Mutations in an antibody Fv modelled against a Microbacterium DUF1499 domain-containing protein

Target, the DUF1499 domain-containing protein from Microbacterium: MSSEARQSAEVPGSPQDVAAKVEQALLAEKCTITQRFPEALAVNFTTRKTMLSWELEGQIVVSPGAAGSRIDLVLNTHHNRPVALMDGAKNAKSAKKLMEKITASL

Starting Fv (numbered sequentially along the heavy chain, H:, and light chain, L:; unprefixed positions are the target's): VH: EVQLVESGGGLVQPGGSLRLSCVASGLTFDDSALSWVRQAPGKGLEWVSAIIGRNDFTYYSDSVKGRFTISRDSSMNTLYLQMDSLRVEDTAVYFCARDYGRPLPGLPQLPWTFDYWGQGTLVTVSS VL: QSVVTQPPSVSAAPGQKVTISCSGGSFDNGSIYVSWYQQLPGTAPKLLIYDNSKRPSGIPDRFSGSKSGTSATLDITGLQTGDEADYYCGTWDVDTNSAVFGGGTKLTVL

The two are predicted to dock like this:
């Protein structure tokens, strides 16, 4: 059972330029890129593990949007960990916070 | 049961072309990728190319980029490798292999772990 | 392609244990998982270990894998003559966006 959380944002700029900046924002947040899908302007990543928090699995896809580009973010409990009852709420808060940091850095 | 069966190998001269096929049965592409992996005689495994089943996006090793084209027939569960401008160093057994994926809304998470393999087809490039 | 290093050969007697190592720069660069493959003479590779240490159904528990730091290992205990094969580790290289195999290790059971 996944505890998937989704966020989206409309931002100015071409999808190619935005995707490059999104990757840099993920690295600045100490995320680790695990796979790149350049034709899809998409990356899979894991969030930073700390002593107080576990890494999450994530995906970002950048596509054309109304303001120029659309960013779609998914976070989920890592597949190596069992899903806990509060993961949906925790992952939703984490996704919102990560998207805010990404869009602020654009 | 998942089966992958390659065909189309043979003898070809340098500069020639050859098309390999891999027929897959007992699997779906939805959250997986199919790859070609080759093995030159007496040598190790070398990944060649992959296609992602959900959206047909393709990937190539640097050694074949621009010369080989991976594709599939979406109605037939068949993977192809079109090999053009063949060189002697392309001589190998070519395996079809499946990478299982974990579903995500966009593209699957692909661990690039090949859980099913065909038995291979031999390509010999020789003058 | 990135280099992933394995010893070219190992050997041991029936009933003994052998350890095959796998190392490379790709192991440092993220949440990367190692897989192991057995290739018996004249056959296609077969998946032995995935996600560093997990066994597919049908693989006996005398095959075990682990990953620590910049390296991974495959341990084979209770060696049998049927274990004579080439063994490959495999991983993903995020920087080159490609799958990478080690050079292979030939196991001889003496």
């Amino acid at each position: 059972m996944s505890s998937e959380a989704r966020q989206s944002a409309e931002v100015p700029g071409s999808p190619q330029d935005v995707a490059a900046k999104v990757e840099q924002a993920l690295l600045a947040e100490k995320c680790t890129i695990t796979q790149r899908f350049p034709e899809a302007l998409a990356v899979n990543f894991t969030t930073r593990k700390t002593m107080l928090s576990w890494e999450l699995e994530g995906q970002i896809v950048v596509s054309p949007g109304a303001a120029g580009s659309r960013i779609d973010l998914v976070l989920n409990t890592h597949h190596n960990r069992p899903v806990a009852l509060m993961d949906g709420a925790k992952n939703a808060k984490s996704a919102k916070k990560l998207m805010e940091k990404i869009t602020a850095s654009l | 049961e998942v089966q992958l069966v390659e065909s189309g190998g043979g003898l070809v001269q340098p500069g020639g072309s050859l098309r390999l096929s891999c027929v897959a049965s007992g699997l779906t592409f939805d959250d997986s990728a199919l790859s070609w992996v080759r093995q030159a005689p007496g040598k190790g495994l070398e990944w060649v190319s992959a296609i992602i089943g959900r959206n047909d996006f393709t990937y190539y090793s640097d050694s074949v980029k621009g010369r080989f084209t991976i594709s599939r027939d979406s109605s037939m569960n068949t993977l192809y490798l079109q090999m053009d401008s063949l060189r002697v160093e392309d001589t190998a057994v070519y395996f079809c292999a499946r990478d299982y994926g974990r579903p995500l809304p966009g593209l699957p998470q692909l661990p690039w772990t090949f859980d099913y393999w065909g038995q291979g087809t031999l390509v010999t490039v020789s003058s | 392609q990135s280099v992933v290093t394995q010893p070219p050969s190992v050997s041991a007697a029936p009933g003994q244990k052998v350890t095959i190592s796998c190392s490379g720069g790709s192991f440092d660069n993220g949440s990367i998982y190692v897989s192991w493959y057995q290739q018996l003479p004249g056959t296609a590779p077969k998946l032995l270990i995935y996600d560093n240490s997990k066994r597919p159904s049908g693989i006996p528990d005398r095959f075990s894998g682990s990953k620590s730091g910049t390296s991974a290992t495959l341990d084979i205990t209770g060696l049998q003559t049927g274990d004579e094969a080439d063994y490959y580790c495999g991983t993903w290289d995020v920087d080159t966006n490609s799958a990478v195999f080690g050079g292979g290790t030939k196991l001889t059971v003496l």

All structures and binding outcomes were computed predictions, not measurements.

The first candidate changed H:Phe57 to Tyr and H:Tyr59 to Trp in CDR-H2, where the original rings lay against Glu39 and Ala40, and against Phe37, respectively. It was predicted to bind more weakly than the starting design, which remained the current lead. No reliable pose emerged, leaving unclear why two aromatic exchanges were unfavourable.

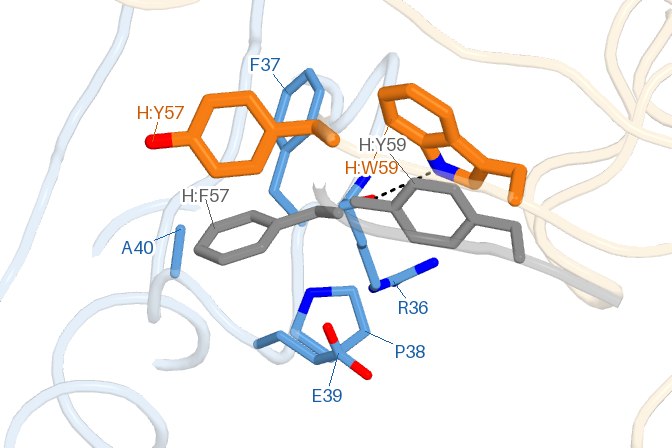
H:Phe57 to Tyr and H:Tyr59 to Trp near Phe37, Glu39 and Ala40, with old side chains gray, new ones orange and target residues blue. These views use one predicted model apiece and draw its polar contacts as dashes; a bond that most other predictions lack is treated as absent in the text.

Next came H:Arg102 to Lys, L:Asp95 to Ser and L:Asn97 to Tyr. The arginine had rested on His79, the aspartate had grazed Arg36, and the asparagine had hydrogen-bonded to the Arg36 backbone. Modelled binding dropped sharply, and the complex could not be placed reliably. A long phenol may have been unable to replace the short amide's bond, although any of the mutations could have contributed.

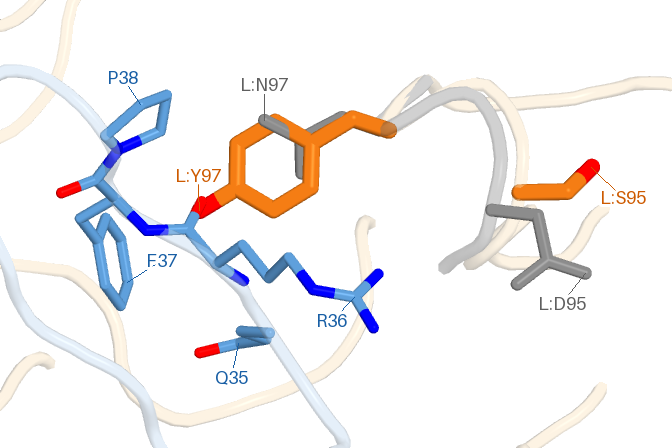
L:Asn97 to Tyr and L:Asp95 to Ser near Arg36 and Phe37, overlaid on the earlier pose.

Another candidate changed H:Leu110 to Tyr and L:Val94 to His. The leucine had contacted Phe37 and the valine Ile33 and Thr34, while their backbones bonded to Gln35 and Arg36, respectively. Carrying these mutations, the Fv was predicted to be a far weaker binder than the current lead. Its pose was uncertain, but larger, more polar rings might have disturbed this close backbone approach.

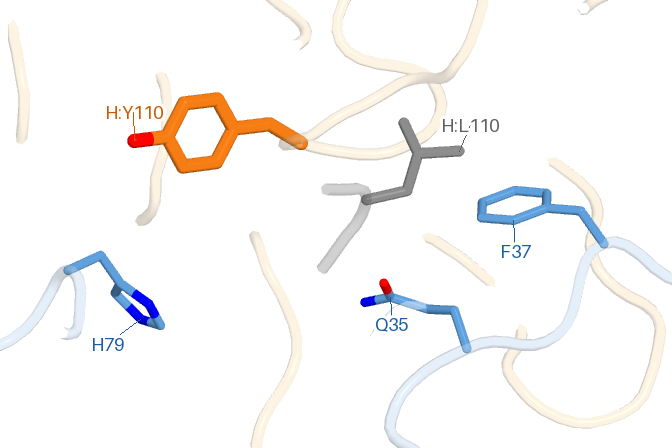
H:Leu110 to Tyr with Gln35, Phe37 and His79.

H:Pro108 to Gly was combined with H:Trp112 to Ile and L:Asn97 to Glu. The proline's backbone had bonded to Asn44, the tryptophan had brushed Gln35, and the asparagine had bonded to the Arg36 backbone. Interaction was strongly disfavoured in the model, which gave no dependable pose. Glycine may have loosened CDR-H3, and glutamate lacks the amide's hydrogen-bond donor.

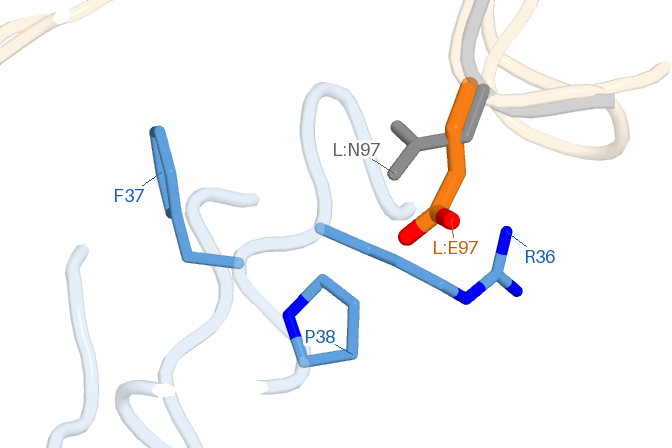
L:Asn97 to Glu beside Arg36, Phe37 and Pro38.

The following candidate changed H:Phe57 to Leu, H:Thr58 to Ser, H:Tyr59 to Leu and L:Ser31 to Lys. The heavy-chain residues had met Phe37, Glu39 and Ala40, the threonine only marginally, and the serine had hydrogen-bonded to Thr46. Its predicted grip was much looser than before, with no clear pose. Lost aromatic surface and a long lysine replacing a small hydrogen-bonding residue were both plausible causes.

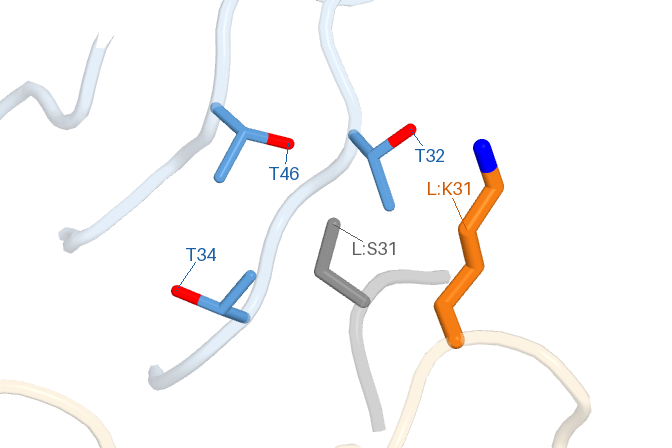
L:Ser31 to Lys near Thr32, Thr34 and Thr46.

H:Phe57 to Tyr was then evaluated with H:Pro108 to Leu, at the positions that had touched Glu39 and Ala40 and bonded to Asn44. This candidate was predicted to bind more strongly and became the current lead. H:Tyr57 kept the old contacts, while H:Leu108 reached Phe37 and used its backbone to bond to both Asn44 and Gln59. Nearby, H:Leu107 gained contact with Gln59 and Val74 as H:Leu104 and H:Pro105 lost it. Leucine adds nonpolar reach and frees a backbone NH that proline lacks, which probably helped, although its effect was not isolated.

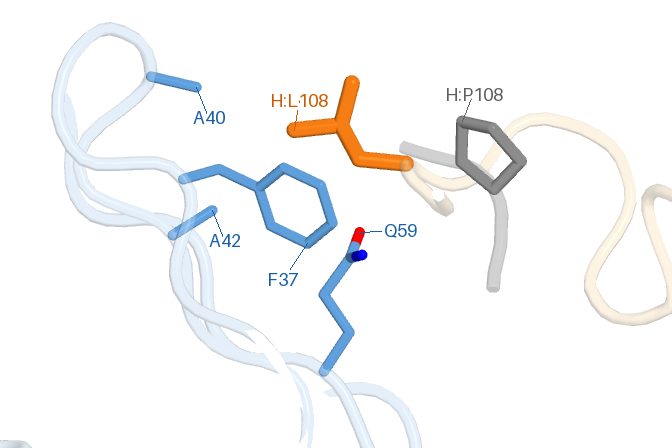
H:Pro108 to Leu among Phe37, Ala40, Ala42 and Gln59.

The next candidate tried H:Trp112 to Tyr, L:Asn29 to Asp and L:Tyr33 to His. The tryptophan had lain against Gln35, the tyrosine against His79, and the asparagine had skimmed Thr32, Thr34 and Thr46. Binding rose in the model, and all these mutations were carried forward. L:Asp29 hydrogen-bonded to Thr46, and H:Leu110 gained packing against Gln35 and Phe37. Both new rings made less contact, however, and light-chain bonds to His78 and His79 disappeared. The carboxylate, a good acceptor for a threonine hydroxyl, may have helped offset these losses.

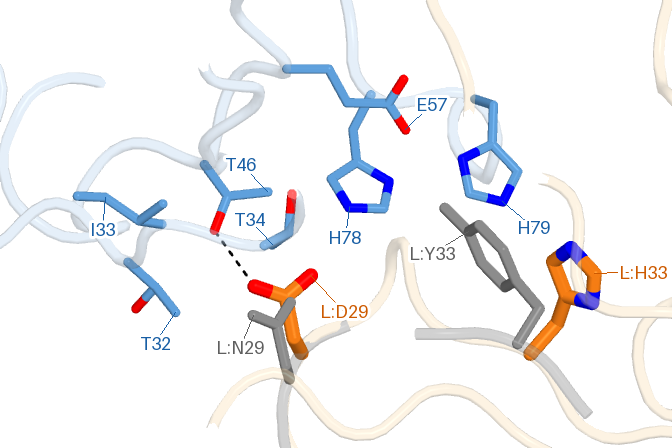
L:Asn29 to Asp and L:Tyr33 to His with Thr32, Thr46, His78 and His79.

H:Tyr57 to Arg, H:Leu107 to Val, L:Val94 to Leu and L:Asn97 to Asp were introduced together. The old residues had contacted, in order, Glu39 and Ala40, Gln59, Thr34 and Arg36. Carrying them, the Fv was expected to be a much weaker binder than the current lead. No trustworthy pose was found. Any charge pairing with Glu39 or Arg36 apparently failed to make up for altered shapes and the lost amide.

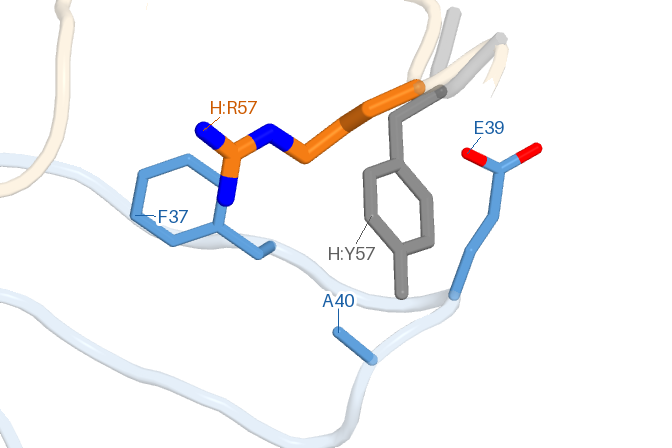
H:Tyr57 to Arg near Phe37, Glu39 and Ala40, overlaid on the earlier pose.

A further candidate changed H:Arg102 to Asn and L:Val94 to Tyr. In the current lead, the arginine only grazed His79 and the valine sat against Thr34. Predicted interaction was heavily disfavoured, and the pose was unresolved. Histidine, leucine and tyrosine at L:94 had now all accompanied large losses, suggesting limited room, although none was tested alone.

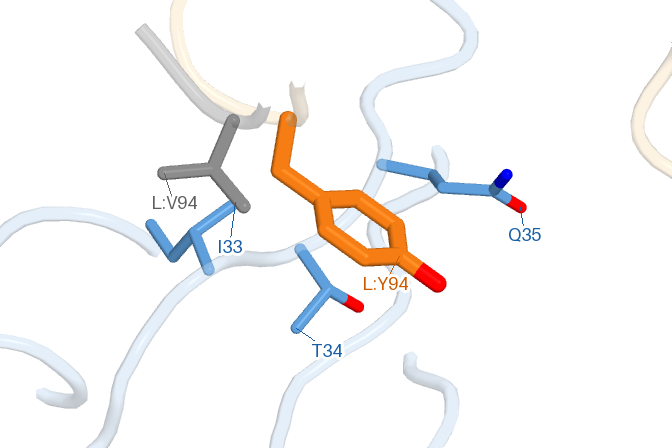
L:Val94 to Tyr near Ile33, Thr34 and Gln35, overlaid on the earlier pose.

H:Tyr59 to Trp and H:Leu104 to Ile, both at positions then lacking stable contact, were combined with L:Gly30 to Ala and L:Ser31 to Gly. The glycine had brushed Glu55, His78 and Asn80, and the serine had contacted Glu57 and His78. The modelled grip was tighter than before, making this the current lead. L:Ala30 lay against Glu55, and its backbone and that of L:Gly31 bonded to His78. H:Tyr57 added contact with Phe37 and a bond to Glu39, and L:Asp29 bonded to Thr32. The mutated heavy-chain residues remained unengaged, so small CDR-L1 side chains may have let that loop settle closer. Both mutations of the first candidate were now present, suggesting that their effect depended on context.

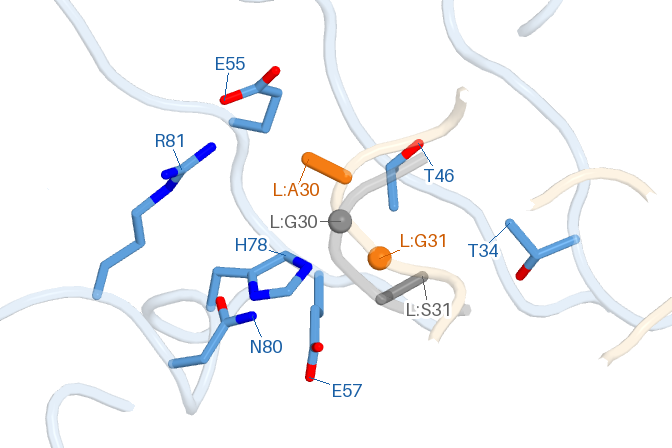
L:Gly30 to Ala and L:Ser31 to Gly with Glu55, Glu57, His78 and Asn80.

The next set was H:Ile52 to Gln, H:Tyr100 to Glu, H:Gly106 to Ser and H:Leu107 to Glu. The first three had lightly touched Phe37, His79 and Gln59, respectively, and the leucine had rested on Gln59 and Val74. This candidate was predicted to bind far more weakly than the current lead and had no credible pose. Burying new charges, including one near Glu4, may have been costly.

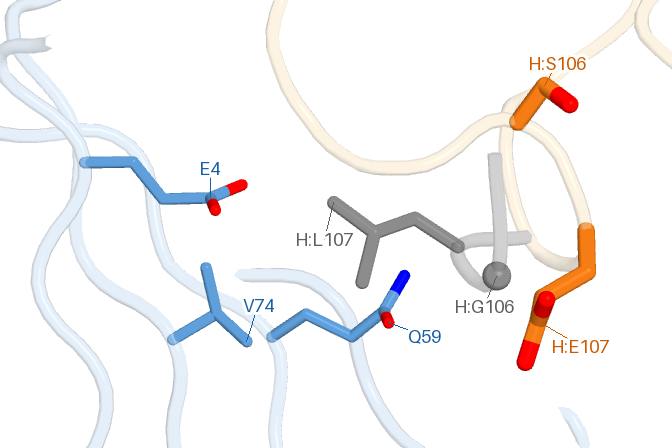
H:Gly106 to Ser and H:Leu107 to Glu near Glu4, Gln59 and Val74.

H:Leu107 to Asn, at the same contact with Gln59 and Val74, was tried with H:Asn55 to Lys and L:Thr96 to Ser, where neither old residue had a steady partner. Predicted binding rose, and this became the current lead. H:Asn107 exchanged packing for a backbone bond to Gln59, while the other new residues stayed unengaged. H:Ile52 settled against Phe37, and H:Arg102 and H:Pro103 against His79, although L:His33 lost a bond to Asn80. Position H:107 evidently did not need a hydrophobic side chain, and a neutral amide may have suited the loop's shape.

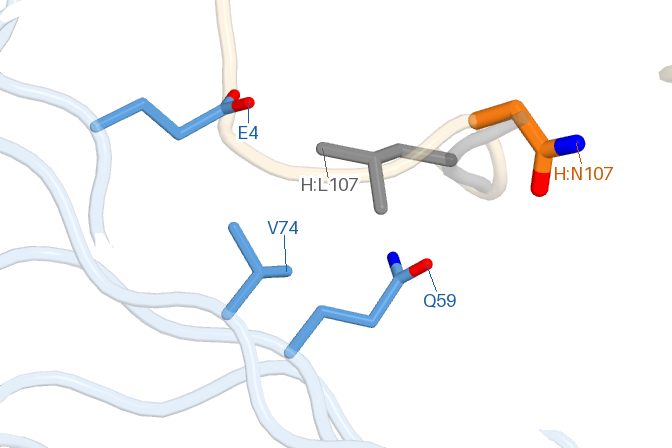
H:Leu107 to Asn with Glu4, Gln59 and Val74.

Another candidate changed H:Arg102 to Trp, H:Leu108 to His and L:Gly31 to Ser. The arginine had contacted His79, the leucine had met Phe37 while bonding to Asn44 and Gln59, and the glycine had skimmed Thr46 and His78. Carrying these mutations, the Fv was predicted to be a far weaker binder than the current lead. The pose was unreliable, but a polar imidazole may have fitted beside Phe37 less well than leucine.

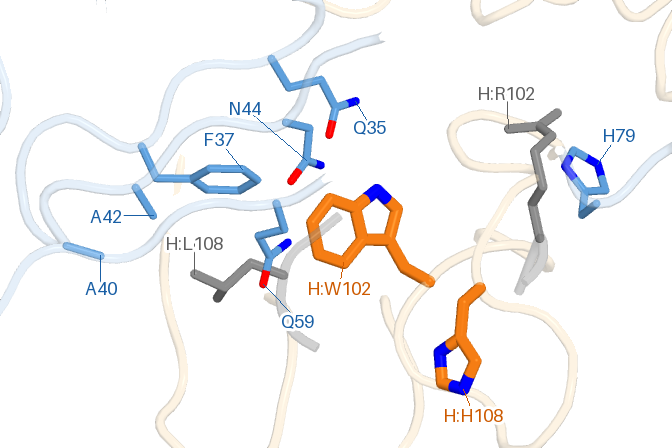
H:Leu108 to His and H:Arg102 to Trp with Phe37, Asn44, Gln59 and His79, overlaid on the earlier pose.

H:Arg102 to Thr and H:Pro103 to Ser, both at contacts with His79, were combined with L:Asp29 to Tyr, where the aspartate had bonded to Thr32 and Thr46. Modelled interaction was strongly disfavoured. H:Thr102 still reached His79, but H:Ser103 did not, and H:Asn107 lost its bond to Gln59. L:Tyr29 merely leaned on Thr32. Losing the carboxylate's hydrogen bonds and the proline's rigidity probably contributed.

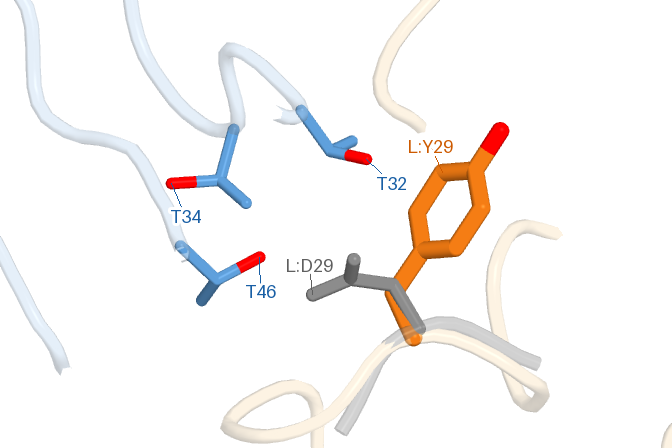
L:Asp29 to Tyr with Thr32, Thr34 and Thr46.

H:Ile104 to Asn was paired with H:Leu110 to Ser and L:Asn97 to Trp. The isoleucine had grazed Asn44, Glu57 and Gln59, the leucine had engaged Gln35 and Phe37, and the asparagine had bonded to the Arg36 backbone. The predicted grip was far looser than before, with no settled pose. Serine would cover little of Phe37, and an indole was unlikely to reproduce the amide's bond.

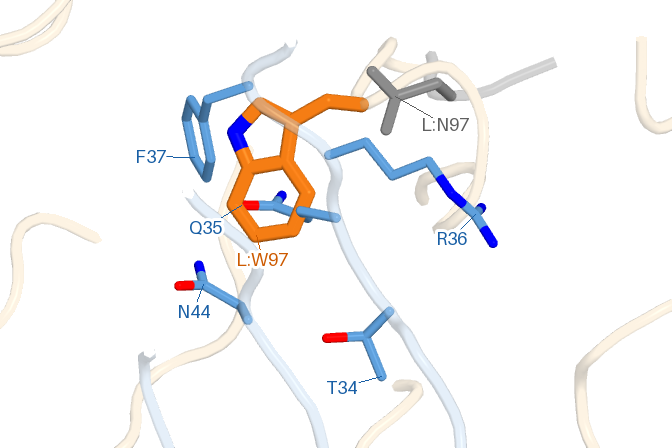
L:Asn97 to Trp near Gln35, Arg36 and Phe37, overlaid on the earlier pose.

The best design overall was the candidate that introduced H:Asn107, H:Lys55 and L:Ser96. It retained the mutations of the earlier leads, had a confidently modelled interface and was predicted to bind far more strongly than the starting Fv.

Final sequence: VH: EVQLVESGGGLVQPGGSLRLSCVASGLTFDDSALSWVRQAPGKGLEWVSAIIGRKDYTWYSDSVKGRFTISRDSSMNTLYLQMDSLRVEDTAVYFCARDYGRPIPGNLQLPYTFDYWGQGTLVTVSS VL: QSVVTQPPSVSAAPGQKVTISCSGGSFDDAGIHVSWYQQLPGTAPKLLIYDNSKRPSGIPDRFSGSKSGTSATLDITGLQTGDEADYYCGTWDVDSNSAVFGGGTKLTVL

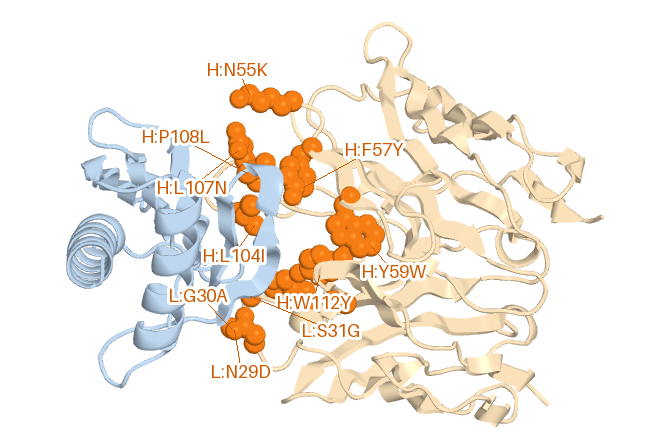
The final complex, with the target pale blue, the binder pale orange and side chains differing from the start as orange spheres.

The predictions favoured nonpolar cover for Phe37 from H:Ile52, H:Tyr57, H:Leu108 and H:Leu110, with the tyrosine extending to Glu39 and Ala40. They also favoured a CDR-H3 whose backbone at H:107, H:108 and H:110 could bond to Gln59, Asn44 and Gln35, with H:Pro105 against Val74 and H:Arg102 and H:Pro103 against His79. In the light chain, the preferred features were a short carboxylate at L:29 for Thr32 and Thr46, small residues at L:30 and L:31 near His78, a compact valine at L:94 on Thr34 and an amide at L:97 for the Arg36 backbone. L:Trp92, L:Asp51 and L:Lys54 added hydrogen bonds to Thr34, His79 and Asn80, respectively.

The predictions argued against enlarging L:Val94, replacing L:Asn97, H:Arg102 or H:Leu110, removing the ring at H:57, and placing glutamate at H:107 or a bulky ring at L:29. Because every candidate combined mutations, these preferences remained inferences about individual positions.